# Design review: a minibinder for UPF0235 protein GX547_10685

The starting design was a 78-residue helical minibinder directed at UPF0235 protein GX547_10685 from the PVC group of bacteria. All structures and changes in binding described here were computed from modelled interfaces, and none was measured.

Target sequence: MPGETPQLAITARPGGIELRVKVVPGASRSRLAGRLGDALKVAVAAPPEGGKANAALIELLASALGVKRADVAVVSGHGNPLKRVSVNGISVADARARLSGAE

Starting binder sequence: SEELERAVRIVRYAIMNLLEGRGEELRREAEKFFEELKKEKTKEEIAEKYYEFAREKFGISREEALEWLEDQYEVLND

Predicted complex (target, then binder):
Amino acid sequence: MPGETPQLAITARPGGIELRVKVVPGASRSRLAGRLGDALKVAVAAPPEGGKANAALIELLASALGVKRADVAVVSGHGNPLKRVSVNGISVADARARLSGAE
Amino acid sequence: SEELERAVRIVRYAIMNLLEGRGEELRREAEKFFEELKKEKTKEEIAEKYYEFAREKFGISREEALEWLEDQYEVLND
Repeated sequence: MPGETPQLAITARPGGIELRVKVVPGASRSRLAGRLGDALKVAVAAPPEGGKANAALIELLASALGVKRADVAVVSGHGNPLKRVSVNGISVADARARLSGAE
Repeated sequence: SEELERAVRIVRYAIMNLLEGRGEELRREAEKFFEELKKEKTKEEIAEKYYEFAREKFGISREEALEWLEDQYEVLND
């Protein structure tokens, strides 16, 4: 790593953004939990089975970013705790501002 | 022991998190793996088996597997 902490890697996409998210299931409550390198780390209050962890992730990010659940999608990373997530309806700058306290 | 049972539970959560969206065959392999873990005598043996399973089935390095296990431990002891 260069001599400073990297920022979240938030990428612009048509109509929104994409970022990588590390999901840790089984928390007492869902919360933003800082970073893993340039990825956002979240703890979710859901078990790892049955798509429940992904559903909880979508709820958490929609609330944190001020978008609807339908605007948030896990686009890859099934079978991997480090997931790629797309979010429509928000700019990179706005997403970064809203997520800056997650660290 | 309670310590060993907790170690198996942490590994179960870490592996089940990796299994989301994967096929039924891998899920069955994981369930067999969890049953075999209950036979281990130490946390160290449980962790070594987890690293091996993670590498073999998911292509995850030992370093990544360790990181993920530590994150899972922290959350479950929240």

The binder sat on the target mainly through helices 1 and 4. On helix 1, Y13 lay against target P25, G26 and P48, N17 hydrogen-bonded to the backbone of target V23, and R12 paired with target E49. In the following loop, E20 reached target N54 and K83. On helix 4, W68 rested on target K22 and P81, D71 paired with target K22 and K41, and V75 covered target V24, G26 and A27.

Each trial was made in the best design so far, called the reference, and compared with it. Mutations always refer to binder positions.

## Trial 1: V75L

The predicted effect of V75L on target engagement was a large reduction. V75, on helix 4, had fitted against target V24, G26 and A27, whereas the leucine variant could not be placed reliably. Leucine is also hydrophobic but reaches farther, which suggested that this spot had little spare room. The starting design remained the reference.

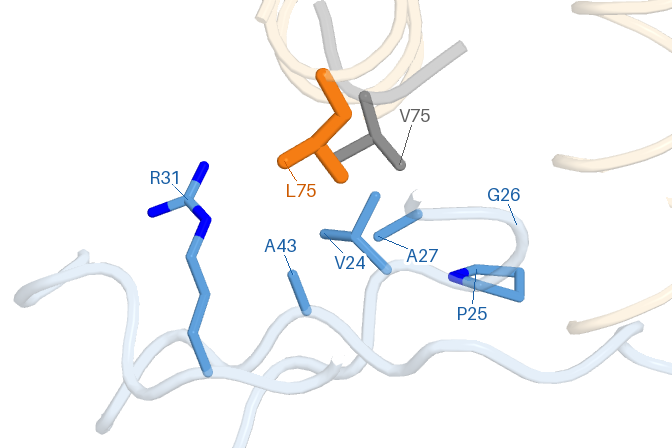
V75L near target V24, G26 and A27, with the old side chain in gray, the new one in orange and target residues in blue. Only one of the repeated predictions is pictured each time, with dashes for its possible hydrogen bonds; the text goes by what most predictions agree on, which may be fewer bonds.

## Trial 2: D71L

Placed in the reference, D71L seemed unfavorable to predicted binding. The helix 4 aspartate had formed salt bridges with target K22 and K41, and its replacement left the binding mode uncertain. Leucine offers nothing to offset the positive charge of those lysines, a plausible reason for the decline. D71 was retained.

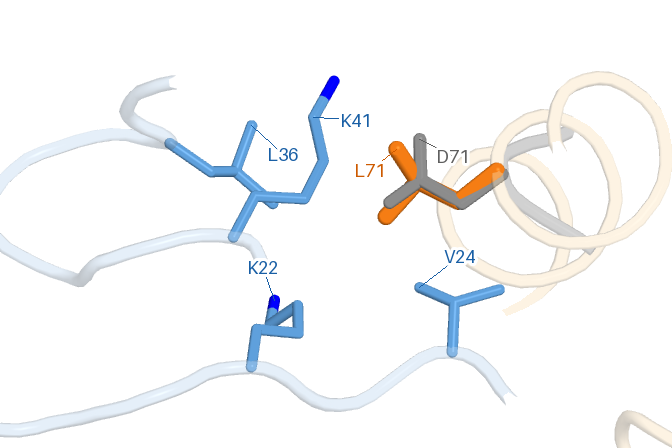
D71L with target K22, V24, L36 and K41.

## Trial 3: R12F

R12F was likely neutral for modelled binding relative to the reference. On helix 1, arginine's salt bridge with target E49 gave way to a ring that only grazed the glutamate. That ion pair apparently contributed little, as is common for exposed charges that water can solvate. The mutation was not adopted.

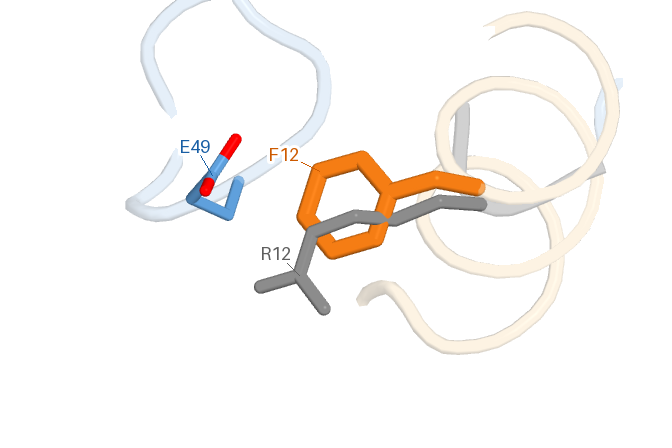
R12F beside target E49.

## Trial 4: R22W

Following R22W, the complex showed greatly impaired binding in the prediction. R22, in the loop after helix 1, had rested against target G79, and no dependable arrangement emerged with tryptophan. A rigid, bulky ring may be harder to accommodate there than flexible arginine, although that modest contact hardly explained so large a loss. R22 stayed.

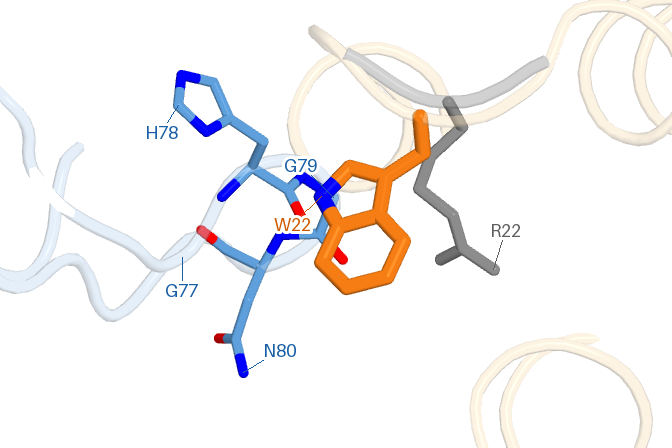
R22W, overlaid on the earlier design's pose, near target G77, H78, G79 and N80.

## Trial 5: D71N

D71N sharply reduced computed engagement of the target. Asparagine has nearly the shape of aspartate but cannot make its salt bridges to target K22 and K41, and the variant's position on the target was unresolved. With both leucine and asparagine faring poorly, the negative charge appeared to be what mattered. The reference was unchanged.

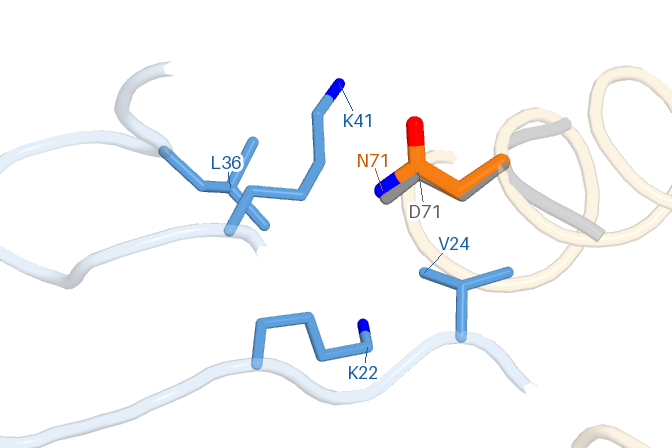
D71N with target K22, V24, L36 and K41.

## Trial 6: L19A

In the model, L19A appeared favorable to binding. Neither leucine nor alanine at this helix 1 position touched the target consistently. Nearby, binder R22 gained a hydrogen bond to the backbone of target G79, while binder E20 lost one to target N54. The smaller side chain may have let the adjoining loop settle differently, but the contacts gave no clear explanation. L19A was carried forward.

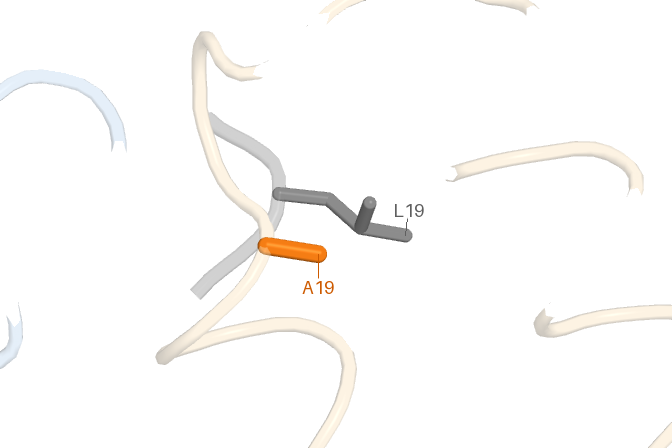
L19A, with no target residue close enough to be drawn.

## Trial 7: V75R

Relative to the new reference, V75R was predicted to be highly detrimental to binding. Valine's contact with target V24, G26 and A27 was replaced by an uncertain binding mode. Arginine brought length and charge to a small nonpolar patch, and since uncharged leucine had also fared badly, size was the likelier common problem. V75 was kept.

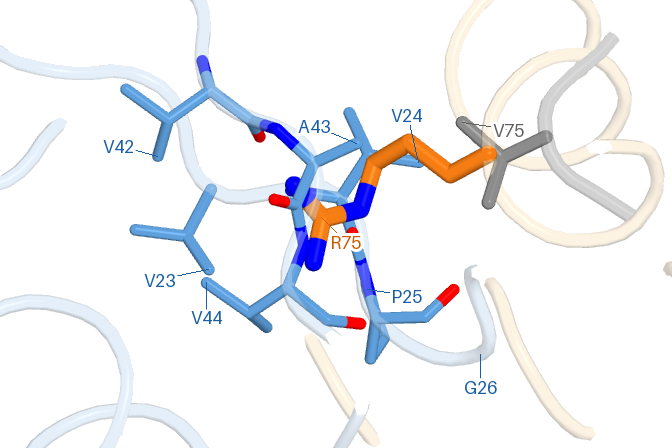
V75R, overlaid on the earlier design's pose, near target V24, P25, G26 and A43.

## Trial 8: I60V

After I60V, predicted binding was essentially unchanged. I60, in the loop before helix 4, had only brushed target P81, and the shorter valine made no lasting contact. Binder E20 picked up a contact with target E49. Removing a methyl group at the margin of the interface seemed to matter little, and I60 remained.

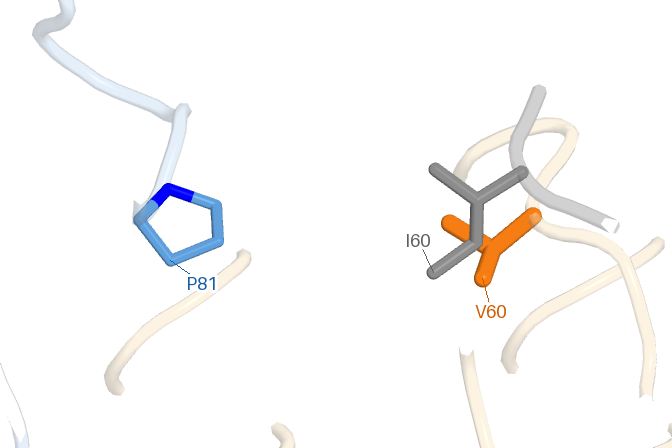
I60V beside target P81.

## Trial 9: Y13K

With Y13K, modelled target engagement fell steeply. The helix 1 tyrosine had lain across target P25, G26 and P48, but the lysine variant found no reliable placement. Proline rings and glycine backbone make good partners for a flat aromatic face, which a flexible, charged chain probably could not imitate. The mutation was dropped.

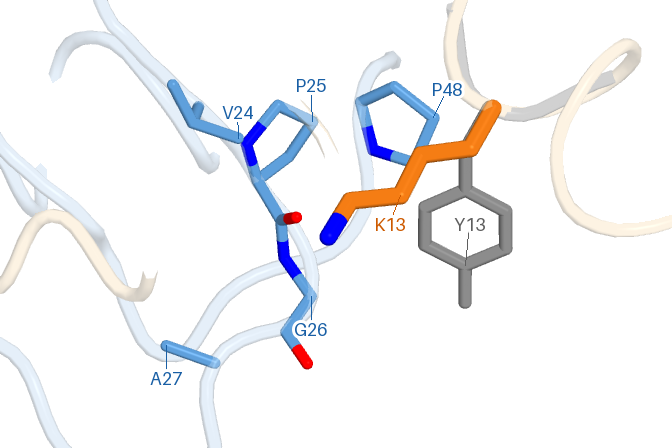
Y13K, overlaid on the earlier design's pose, near target P25, G26 and P48.

## Trial 10: Y13S

Y13S, introduced into the reference, looked strongly unfavorable to predicted binding. Again the model could not settle how the binder sat. Serine has a hydroxyl but is too short to span target P25, G26 and P48. Because a long side chain and a small one had both done poorly, the missing ring was the simplest shared explanation. Y13 stayed.

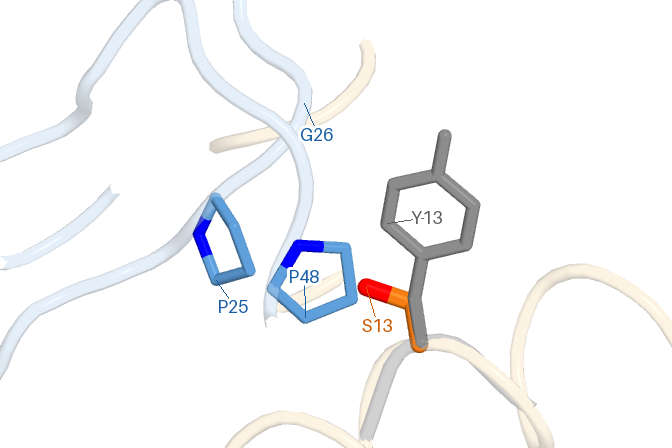
Y13S, overlaid on the earlier design's pose, with target P25, G26 and P48.

## Trial 11: N17Y

N17Y was expected to be beneficial for binding relative to the reference. On helix 1, asparagine had hydrogen-bonded to the backbone of target V23 and touched P25. Tyrosine gave up that bond but contacted target V23, P25, P48, A53, P81 and K83, apparently filling a largely nonpolar hollow that asparagine had left open.

Elsewhere, binder E20 engaged target E49 and the G50 backbone, and binder W68 reached target V24, while binder R22 lost its hydrogen bond to G79. N17Y joined L19A in the reference.

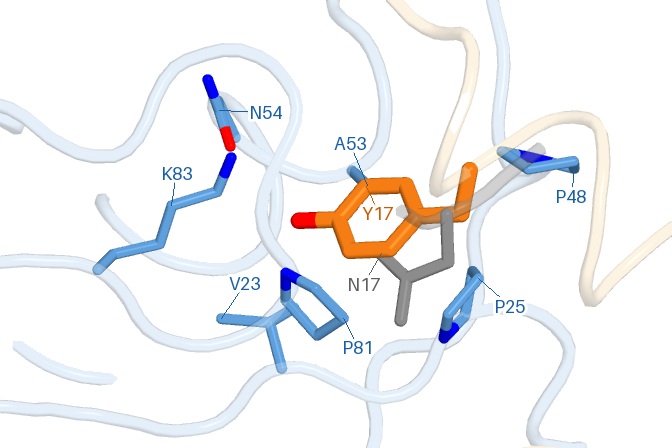
N17Y among target V23, P25, P48, A53, P81 and K83.

## Trial 12: M16Y

Following M16Y, the complex showed impaired binding in the model. The helix 1 methionine had contacted both P48 and E49 of the target, whereas tyrosine touched only P48. A flexible chain probably followed this target loop better than a rigid ring, so added aromatic bulk was no general remedy. M16 was retained.

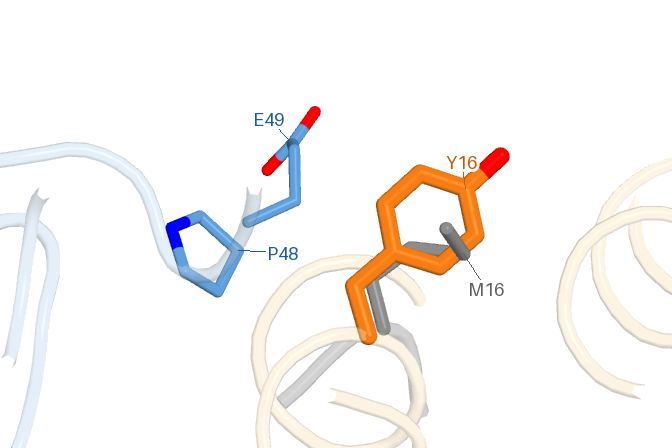
M16Y beside target P48 and E49.

## Trial 13: L18E

L18E improved predicted target engagement. Leucine at this helix 1 position had touched target P81, while glutamate lay against target K22 and formed a salt bridge with it. As at binder position 71, an acid seemed well suited to the target's lysines.

Other contacts moved too. Binder Y17 gained target N54 but lost P25 and P81, binder F58 met target P81, and binder E67 met target L36. Binder E20 lost a hydrogen bond to the backbone of target G51. The salt bridge may therefore have been only part of the benefit. L18E was carried forward.

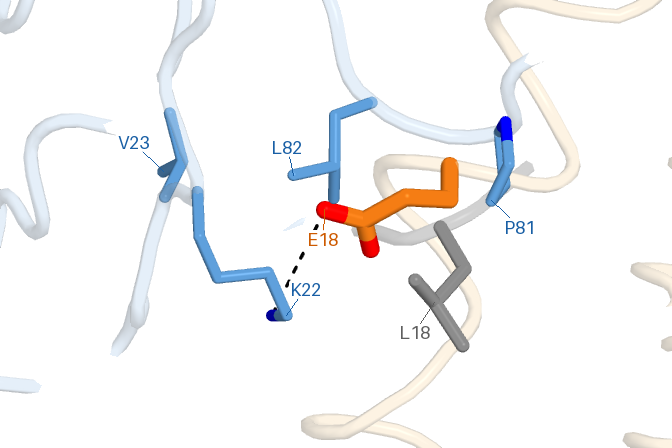
L18E with target K22, V23, P81 and L82, the old binder overlaid on the new pose.

## Trial 14: Y17F/W68F

Placed together in the reference, Y17F/W68F seemed highly unfavorable to computed binding. F17 stayed in the hollow and regained target P25, but lost contact with N54 and tyrosine's hydrogen bonds to N54 and K83. On helix 4, F68 kept target K22 and P81 while exchanging L82 for L36, and binder F58 lost target P81. Either the missing hydroxyl or the smaller ring at position 68 could have been responsible. Neither mutation was kept from this trial.

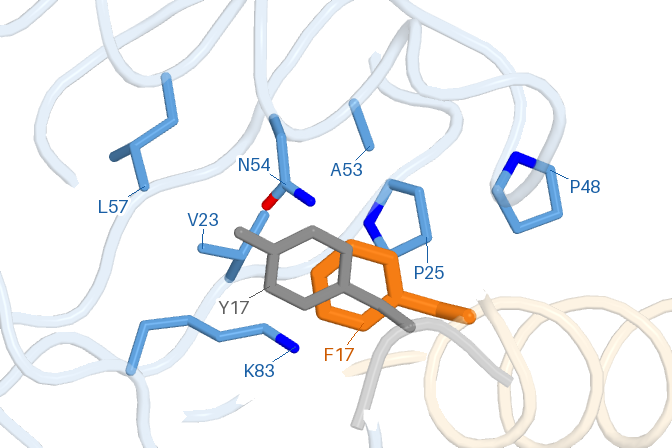
The Y17F site of Y17F/W68F, with target V23, P25, A53, N54 and K83.

## Trial 15: Y17N/V75L

Y17N/V75L was likely very detrimental to binding, according to the model. Y17 had filled the hollow by target V23, A53 and K83, and V75 had covered target V24 and A27, but the double mutant had no trustworthy placement. It reversed an earlier gain and repeated an earlier loss, so both mutations plausibly contributed, in unknown shares. The reference stood.

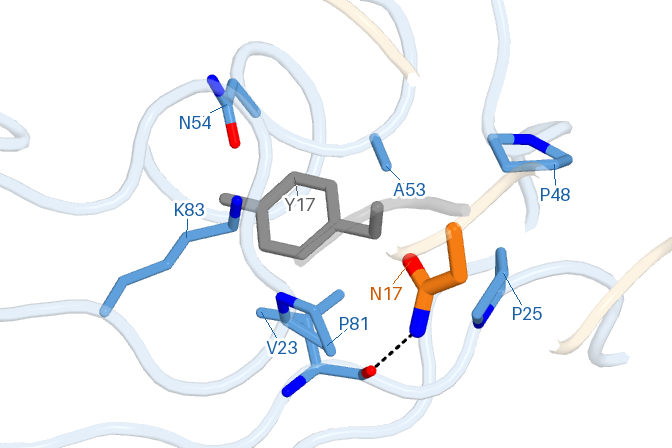
The Y17N site of Y17N/V75L, with target V23, P48, A53, N54 and K83.

## Trial 16: Y13L/E18Q

After Y13L/E18Q, predicted binding was severely impaired. Leucine removed the ring lying on target P25, G26 and P48, glutamine removed the charge paired with target K22, and the binding mode became uncertain. The result agreed with earlier evidence at both positions but could not separate their effects. The pair was discarded.

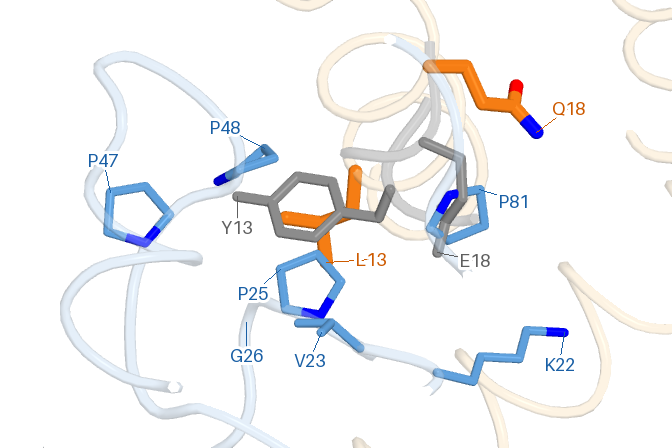
Y13L/E18Q with target K22, P25, G26, P48 and P81.

## Trial 17: Y17F/L76A

The modelled effect of Y17F/L76A was improved target engagement. F17 contacted target V23, A53, N54, L57 and K83, giving up P48 and the hydroxyl's hydrogen bonds while bonding to K83 through its backbone. On helix 4, L76 had touched target G26, whereas alanine made no persistent contact. Binder Y13 also reached target P47, and the backbone of binder A14 hydrogen-bonded to target K22.

Trimming position 76 may have let the rings on helix 1 seat better, but neither mutation was tested alone. The hydroxyl was evidently dispensable in this setting, which cast suspicion on W68F in trial 14 without proving it responsible. Both Y17F and L76A were carried forward.

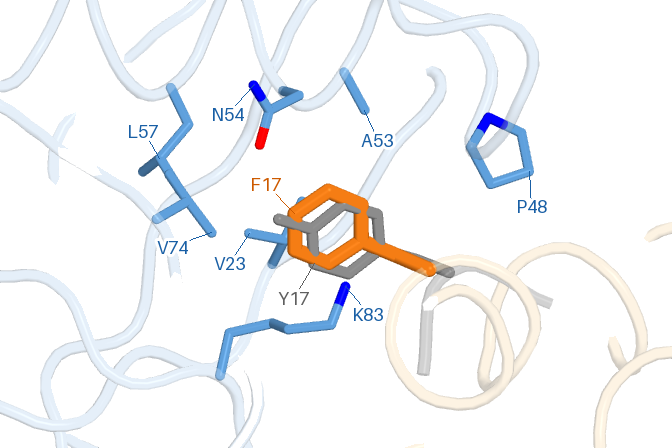
The Y17F site of Y17F/L76A, with target V23, A53, N54, L57 and K83.

## Trial 18: F58Y

F58Y appeared strongly unfavorable to predicted binding when added to the reference. On helix 3, phenylalanine had rested on target P81. Tyrosine touched N80 as well, but the binder shifted. Its F17 exchanged target N54 for P25, Y13 lost target P47, and A14 lost its hydrogen bond to target K22. Making room for the hydroxyl may have displaced helix 1. F58 was retained.

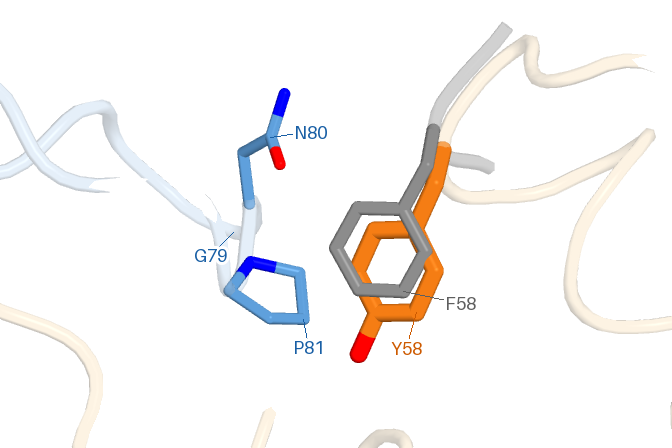
F58Y beside target G79, N80 and P81.

## Trial 19: Y13V

Relative to the reference, Y13V was expected to be very harmful to binding. Tyrosine had spanned target P25, G26, P47 and P48, while valine reached only P48. Binder F17 picked up target P25 and P48 but lost N54 and its backbone bond to K83, and the bond from binder A14 to target K22 disappeared. A small hydrophobic group apparently could not replace the broad ring, so Y13 stayed.

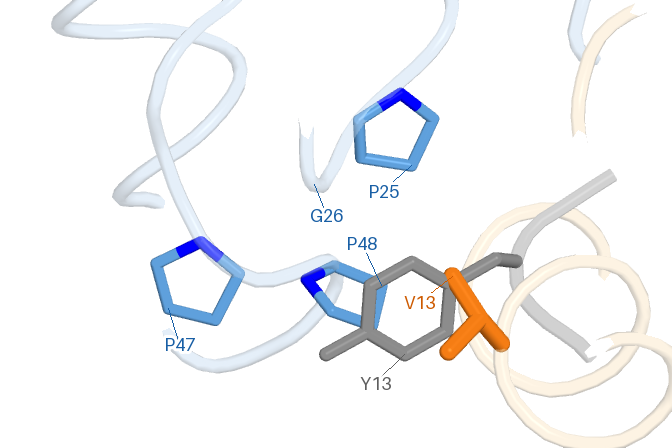
Y13V with target P25, G26, P47 and P48.

## The final design and what the target wants

The best design was the one from trial 17, which differed from the start by N17F/L18E/L19A/L76A. Its interface was modelled with confidence, and its predicted binding was far better than that of the starting design.

Final binder sequence: SEELERAVRIVRYAIMFEAEGRGEELRREAEKFFEELKKEKTKEEIAEKYYEFAREKFGISREEALEWLEDQYEVAND

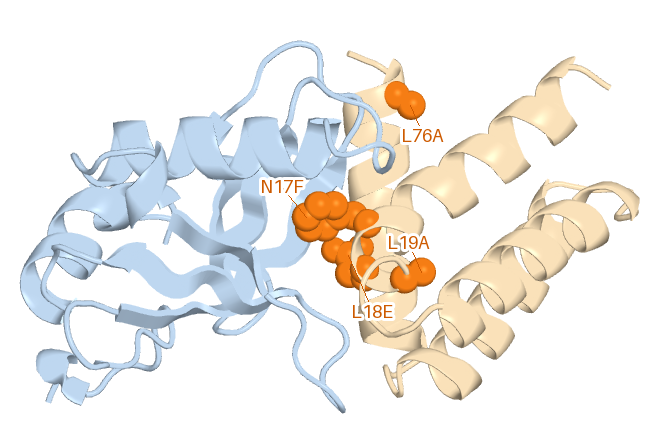
The whole final complex, with the target in pale blue, the binder in pale orange and side chains that differ from the start as orange spheres.

The predictions favored aromatic side chains at two helix 1 positions: tyrosine at 13, across target P25, G26, P47 and P48, and phenylalanine or tyrosine at 17, in the hollow by target V23, A53, N54 and K83. They also favored acids facing the target's lysines, with E18 paired to K22 and D71 to K41 in the final model. Around these, they preferred compact V75 against target V24 and A27, flexible M16 along target P48 and E49, and F58 on target P81. W68 was worth keeping, although it was never varied alone. Alanine was favored at 19, and at 76 in combination with F17, while positions 12 and 60 tolerated the substitutions tried.

The changes to avoid, on these predictions, were removing the ring at 13, neutralizing D71, lengthening the side chain at 75, placing large rings at 16 or 22, and adding a hydroxyl at 58.